A loop tryptophan was the most distinctive residue of the site on the CRISPR-associated protein Csx3, which also took in a turn with consecutive glycines, a group of basic side chains, and a strand with valines flanked by acidic residues. The binder was a nanobody (VHH). Nothing was assayed: all structures and effects on binding were model predictions.

Target sequence: MIEFKVKELGGFTVVHFELNGEIRSSILGKLNPPEVKGTKGVVLSGRGPIWLYGFLVHFYHYTRWVATYDPRLGGAVIIASHWPGVQPGDVVELNLEEVLEDV

Starting nanobody: EVQLVESGGGLVQAGGSLRLSCAASGFTLRSLQNGWYRQAPGKQRVVVASIGSDGIIEYANSVKGRFTISRDNAKNTVYLQMNSLKPEDTAVYYCARFGKEDGRLKLSWGQGTQVTVSS

Modelled complex:
Amino acid sequence: MIEFKVKELGGFTVVHFELNGEIRSSILGKLNPPEVKGTKGVVLSGRGPIWLYGFLVHFYHYTRWVATYDPRLGGAVIIASHWPGVQPGDVVELNLEEVLEDV
Amino acid sequence: EVQLVESGGGLVQAGGSLRLSCAASGFTLRSLQNGWYRQAPGKQRVVVASIGSDGIIEYANSVKGRFTISRDNAKNTVYLQMNSLKPEDTAVYYCARFGKEDGRLKLSWGQGTQVTVSS
């Protein structure tokens, strides 16, 4: 079971997933990740297998840029970008805990 | 380091207008996106309007037709013209800048300016 949380920020949207139990790769044929504004970048976060991240990065290719969160960096690494001035390897600073806080 | 300073908030009667300004200082950096956000007491900060380096402008549905975002790149200043104000527009308004500093992409915030709309 995969659940998604979406938080819009200024300049990007955070798409966070949570896995409840084991998942099989066959889920990709049914997976319908949340739509986000294509005029912004997207930050992906969550604990999951490498192939899930590969799928999600590809799914969100329509956005301005796609990044994956790395807590060791205190931010998200840009994987792909369609926006001048943003290139793969750039780091988007964010505090994931603050972004995901439900208040 | 980029500093953002909001001004133009205050008390206004319903139906009135205010113009918020957000001046950026510190050093010259091109913004990828600028925006205005607001936070009512006890609620989360939400986006009101944004303007991208590509010129694309987006508004929250609750303010479309009443608010206008604009940017003067020569002055490093972003504006929010707020017309036909309603009591539900009462909030602290923050400007925000998303841009690249020292090889990192940062979302920076101003200190906030109070807007109070009386009925």

Numbering ran sequentially along each chain, not by an antibody scheme. At the start, binder L105 in CDR3 paired its backbone with target V91 and E93 and rested its side chain on I78, V86 and V92. Binder F98 lay against target G11, F12, W65 and V92. CDR2 reached target T39 and R64, while framework Y37 met target L9 and G10.

The first design, R104G+K106Q, gave a predicted loss of affinity. Binder R104 had formed a salt bridge with target E93, lain along V91 and hydrogen-bonded to the L73 backbone; glycine only grazed V91. Binder Q106 still leaned on target E93, as the lysine had. Removing positive charge beside this acidic residue was a likely cost, and the starting nanobody remained the parent sequence.

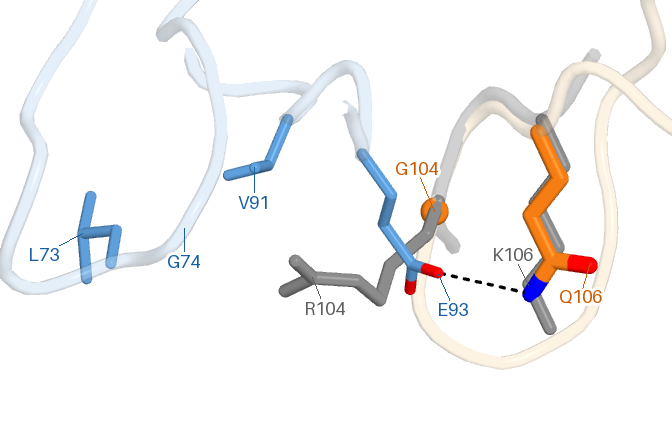
R104G+K106Q near target L73, V91 and E93, with old side chains in gray, new ones in orange and target residues in blue. Here and below, any dashes link polar atoms that lie close in one sampled model; the discussion ignores those that don't recur across predictions.

With E58K+L105S, predicted binding was sharply reduced. No reliable pose emerged, so only the old contacts offered clues. Serine probably could not replace leucine against the nonpolar target I78, V86 and V92, while a lysine took the place of the glutamate bonded to target T39, close to the target's own lysines. Either replacement could have been responsible, and both were dropped.

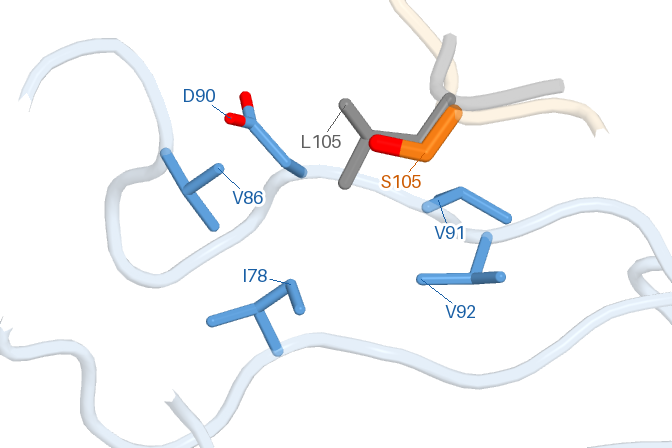
L105S laid onto the earlier design's pose, with target I78, V86 and V92.

G103R+K106R was expected to enhance affinity and became the parent sequence. Where glycine had hardly met the target, binder R103 formed a salt bridge with target D90, lay against Q87, hydrogen-bonded to the P88 backbone and paired its main chain with V91. Binder R106 added a salt bridge to target E93, although binder L105 lost touch with target I78. Both arginines plausibly helped by complementing the acidic strand.

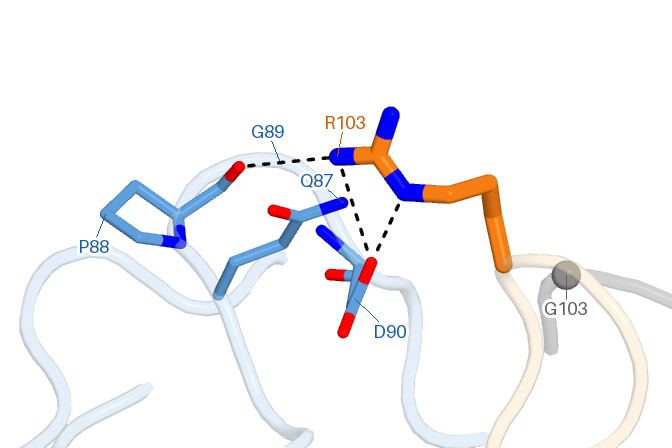
G103R with target Q87, P88, G89 and D90.

Predicted affinity increased with Q33E+G52S, and both replacements were carried forward. Binder E33 kept the glutamine's hydrogen bond to the target G11 backbone and added a salt bridge with target K40, which now also engaged binder S50 and E58. Binder S52 only brushed target R64 and W83. The polar network around the lysine seemed to outweigh the lost contacts of binder L32 with target V86 and binder S53 with target W83.

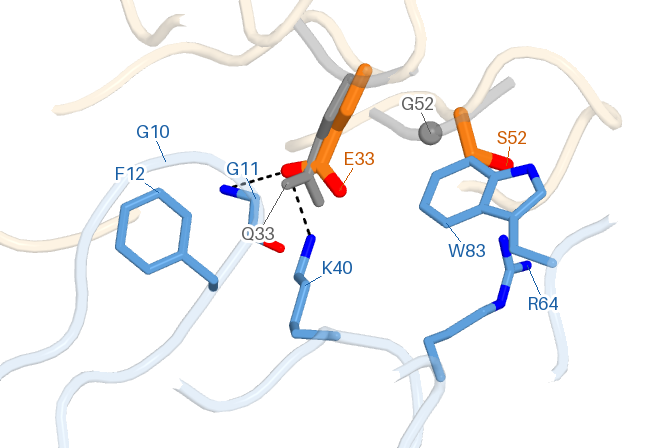
Q33E+G52S with target G11, K40, R64 and W83.

L105I+L107Y was expected to reduce affinity and was set aside. Binder I105 preserved the backbone pairing and the packing against target V86 and V92, but left D90. Binder Y107 retained the leucine's contact with target G10, reached F12 and hydrogen-bonded to the G11 backbone. Meanwhile, binder Y37 and F98 came away from target L9 and G11, respectively. This mixed exchange did not clearly explain the result.

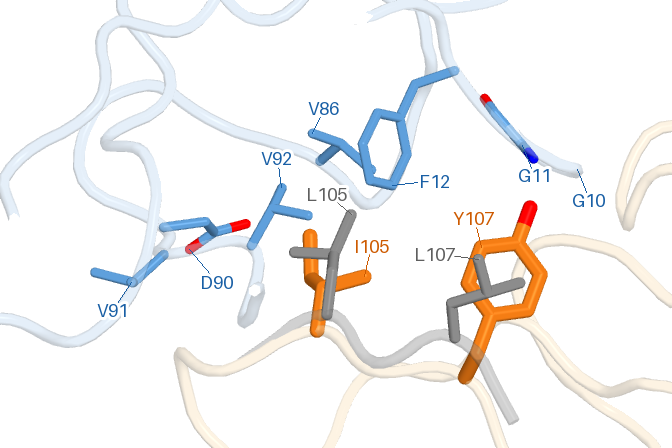
L105I+L107Y with target G10, G11, F12, V86 and V92.

D54S+R104K brought a predicted loss, leaving the parent sequence in place. Serine gave up the aspartate's salt bridge to target R64. Binder K104 still touched target E93, but lacked the arginine's salt bridge and its contact with target V91. The missing ion pairs were a likely cause, and keeping a positive charge had not been enough to reproduce the contacts of the longer arginine.

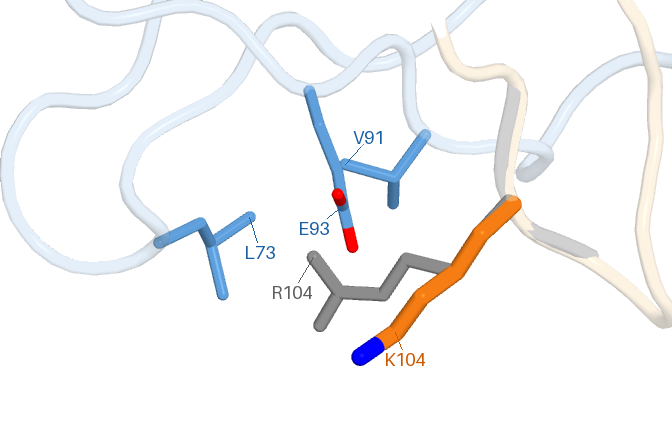
R104K with target L73, V91 and E93.

For E58D+F98L+L107Y, predicted affinity decreased, and the design was not kept. Binder D58 made only glancing contact with target K37, T39 and K40, and binder E33 and S50 also let go of K40. Binder L98 lost the phenylalanine's broad contact with target G10, G11, F12, W65 and V92, while binder Y107 met target F12 instead of G10. Polar and nonpolar contacts thinned together, so no single cause stood out.

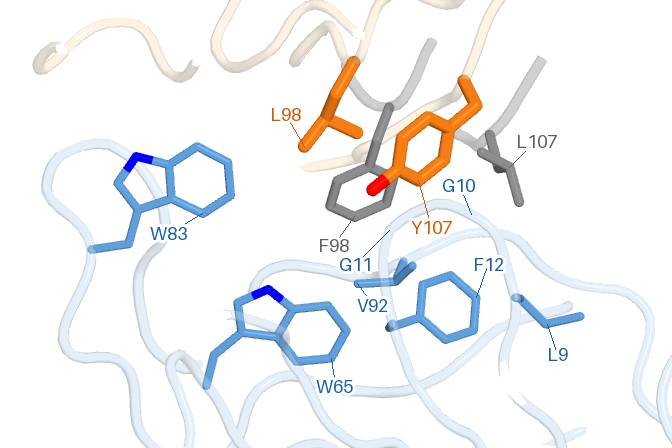
F98L+L107Y with target G10, F12, W65, W83 and V92.

Predicted binding was reduced by S31V+E58N+L107F, so the parent sequence stood. Binder position 31 had no lasting contact before or after. Neutral N58 lost the glutamate's bonds to target T39 and K40, and the wider network around that lysine again came apart, which may have accounted for the result. Binder F107 traded target G10 for F12, with no hydroxyl to offer the nearby backbone.

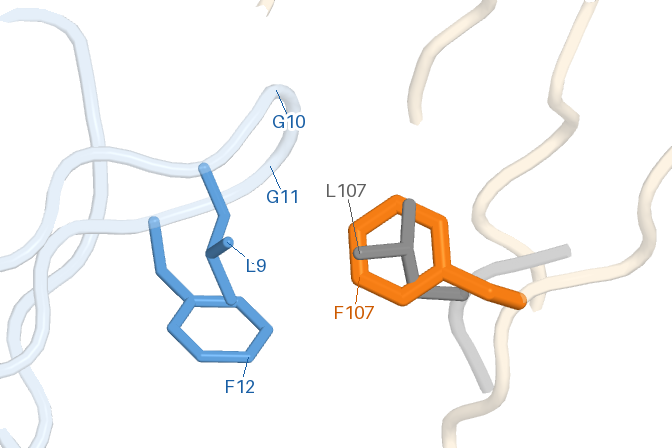
L107F with target L9, G10, G11 and F12.

E33Y+F98W led to a predicted loss and was discarded. Binder Y33 lay over target G10 and G11 and hydrogen-bonded to the G10 backbone, but target K40 lost its links to binder positions 33, 50 and 58. Binder W98 kept target F12 and V92 while losing G10, G11 and W65. The larger rings may have fitted poorly together around the glycine turn.

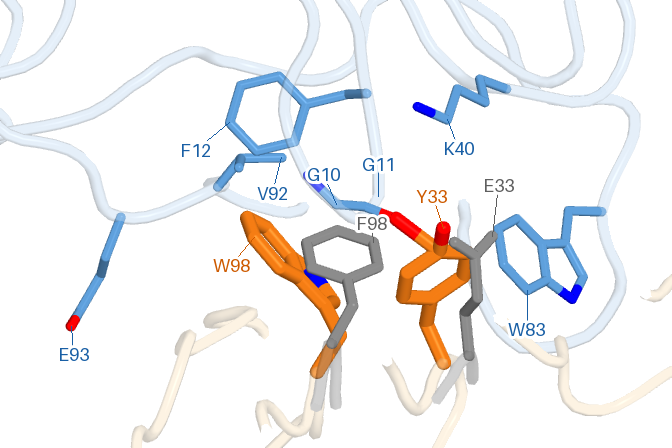
E33Y+F98W with target G10, G11, F12, K40 and V92.

With E58D+L107Y, predicted binding was improved, giving a new parent sequence. Binder D58 left target T39 and formed salt bridges with K37 and K40, despite the like charge of target E8 nearby. Binder Y107 lay against target L9 and F12 and hydrogen-bonded to the backbone of G10 and G11, which glycines leave accessible. Binder E33 exchanged its polar bonds for packing on those glycines. This design differed from E58D+F98L+L107Y only in retaining F98, suggesting that phenylalanine suited this background better than leucine.

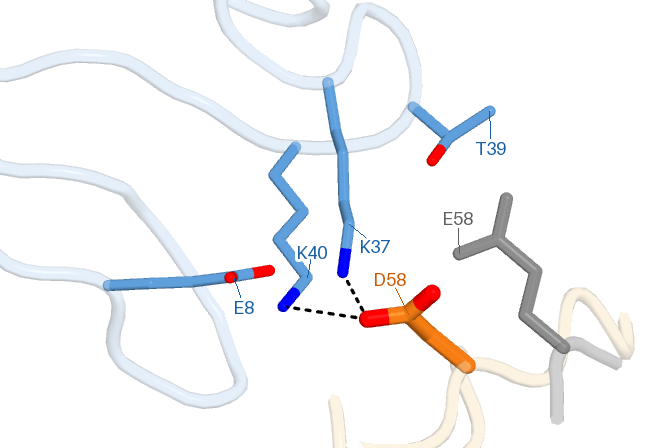
E58D with target E8, K37, T39 and K40.

F98D+R103Y+R104Y produced a large predicted loss and was not retained. The nanobody could not be placed with confidence. In the parent sequence, F98 had covered target F12, W65 and V92, an unfavorable setting for a carboxylate, and the arginines had paired with target D90 and E93. The replacements probably undermined both the hydrophobic and the charged contacts of CDR3.

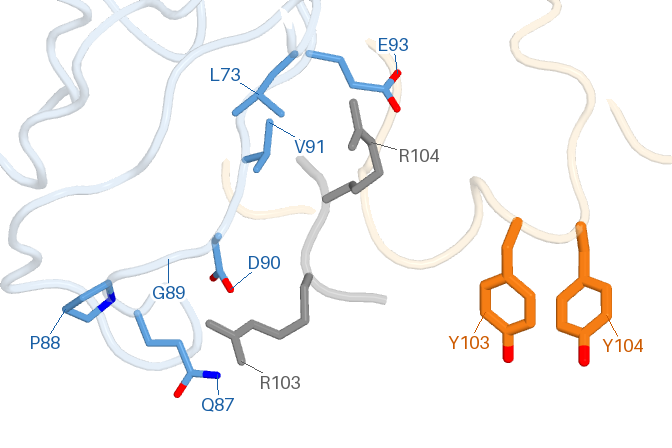
R103Y+R104Y laid onto the earlier design's pose, with target Q87, D90, V91 and E93.

D54Y+F98L+L105I yielded a predicted gain and became the parent sequence. Binder Y54 swapped the salt bridge with target R64 for a hydrogen bond, set its ring against R64 and W83, and bonded to the T39 backbone. Binder L98 kept only target F12, and binder I105 held the strand pairing but left target D90. Binder L32 and E33 also reached target W83, and the binder R45 backbone bonded to target K7. Packing around the tryptophan may have offset the smaller residue at 98, although no replacement was tested alone.

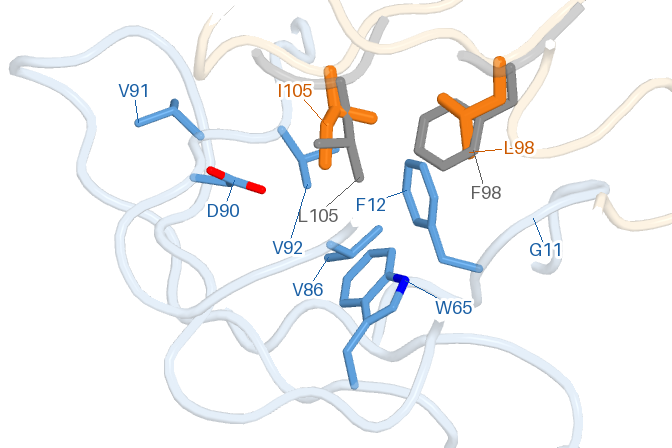
F98L+L105I with target F12, W65, V86 and V92.

Predicted affinity decreased steeply with S52V+L98I, which was dropped. Binder S52 had rested on target W83, whereas valine only skimmed it. Binder I98 met target W83 instead of F12, binder E33 lost the target glycines, and binder L32 lost target V86. Both new side chains branch close to the backbone, which may have disturbed the seating of CDR1.

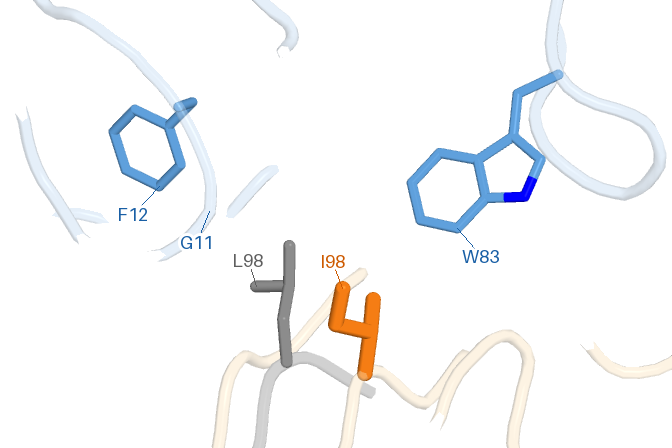
L98I with target G11, F12 and W83.

R103V+I105F was expected to reduce affinity greatly, and the parent sequence was kept. Binder V103 preserved the main-chain bond to target V91 but lost the arginine's interactions with Q87, P88 and D90. Binder F105 maintained the isoleucine's contacts and added target D90, yet binder L32, E33 and S53 all parted from target W83. Backbone pairing apparently could not compensate for these losses.

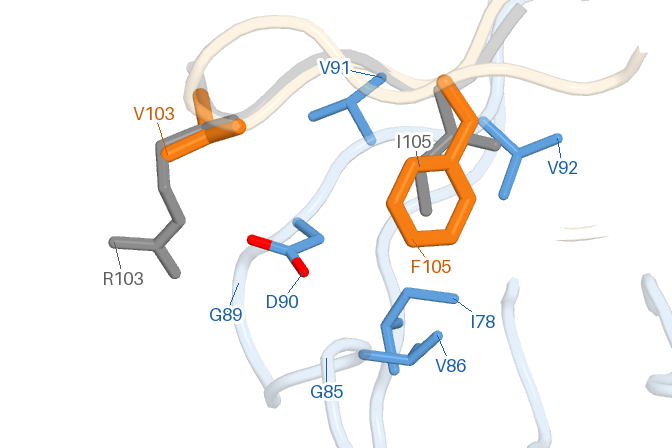
R103V+I105F with target V86, D90, V91 and V92.

S53F+L98V gave a large predicted loss and was set aside. Binder F53 lost the serine's hydrogen bond to target W83 and found no stable partner, while binder V98 contacted target W83 rather than F12. The nanobody shifted: its E33 left the glycine turn for a salt bridge with target R64, and its L32 left target V86. The resemblance to the L98I design suggested that beta-branching at 98 was poorly tolerated.

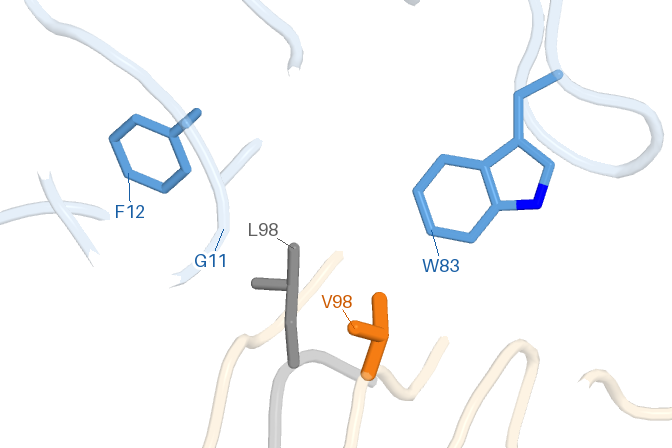
L98V with target G11, F12 and W83.

With E33T+Y54D+I56V, predicted binding was reduced, and the parent sequence stood. Binder T33 touched target G11 but no longer G10 or W83. Binder D54 regained the salt bridge to target R64 at the expense of the tyrosine's packing and hydrogen bonds, while binder V56 still rested on target T39. Binder S53 also lost its bond to target W83, so poorer coverage of the tryptophan was a plausible cause.

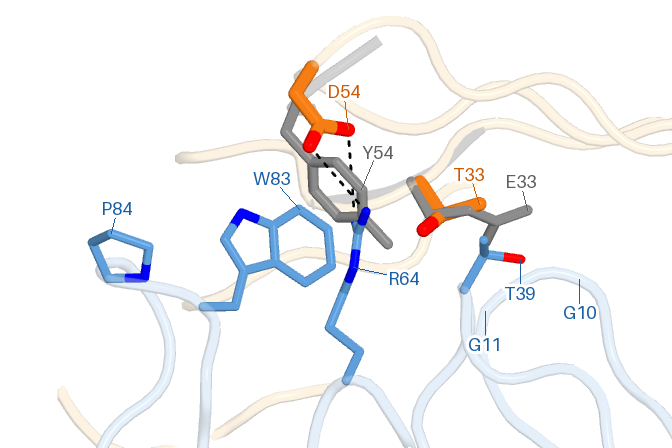
E33T+Y54D with target G10, G11, T39, R64 and W83.

The best design overall carried Q33E+G52S+D54Y+E58D+F98L+G103R+L105I+K106R+L107Y. Its predicted binding was greatly improved over the start, and its interface was modelled with confidence.

Final sequence: EVQLVESGGGLVQAGGSLRLSCAASGFTLRSLENGWYRQAPGKQRVVVASISSYGIIDYANSVKGRFTISRDNAKNTVYLQMNSLKPEDTAVYYCARLGKEDRRIRYSWGQGTQVTVSS

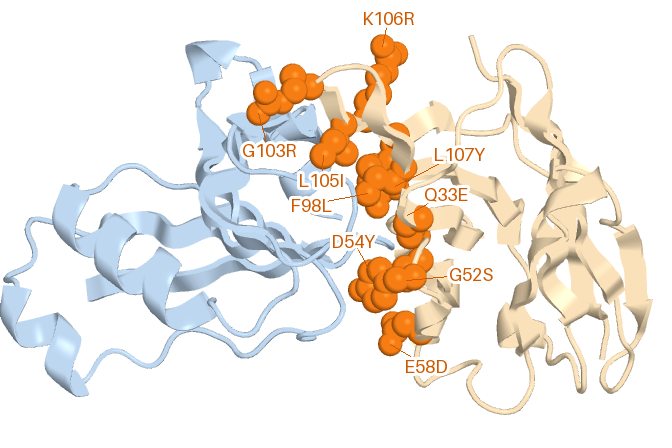
The whole final complex, with the target in pale blue, the binder in pale orange and side chains that differ from the start as orange spheres.

Taken together, the predictions favored a CDR3 that paired its backbone with target V91 and E93, with arginines at binder 103, 104 and 106 facing the acidic strand and leucine or isoleucine at 105 against target V86 and V92. They favored an acidic residue at binder 58 near target K37 and K40, and tyrosine at binder 107 along the glycine turn, though that tyrosine featured in a predicted gain only alongside D58. Target W83 was best surrounded by binder L32, E33, serines at 52 and 53, and Y54, which also engaged target R64. Target F12 called for phenylalanine at binder 98, or leucine when Y54 and I105 were present. Since replacements came in groups, the warnings were inferences: the predictions disfavored removing the CDR3 arginines, neutralizing or reversing the charge at binder 58, placing serine or phenylalanine at 105, and putting aspartate, tryptophan or a beta-branched side chain at 98.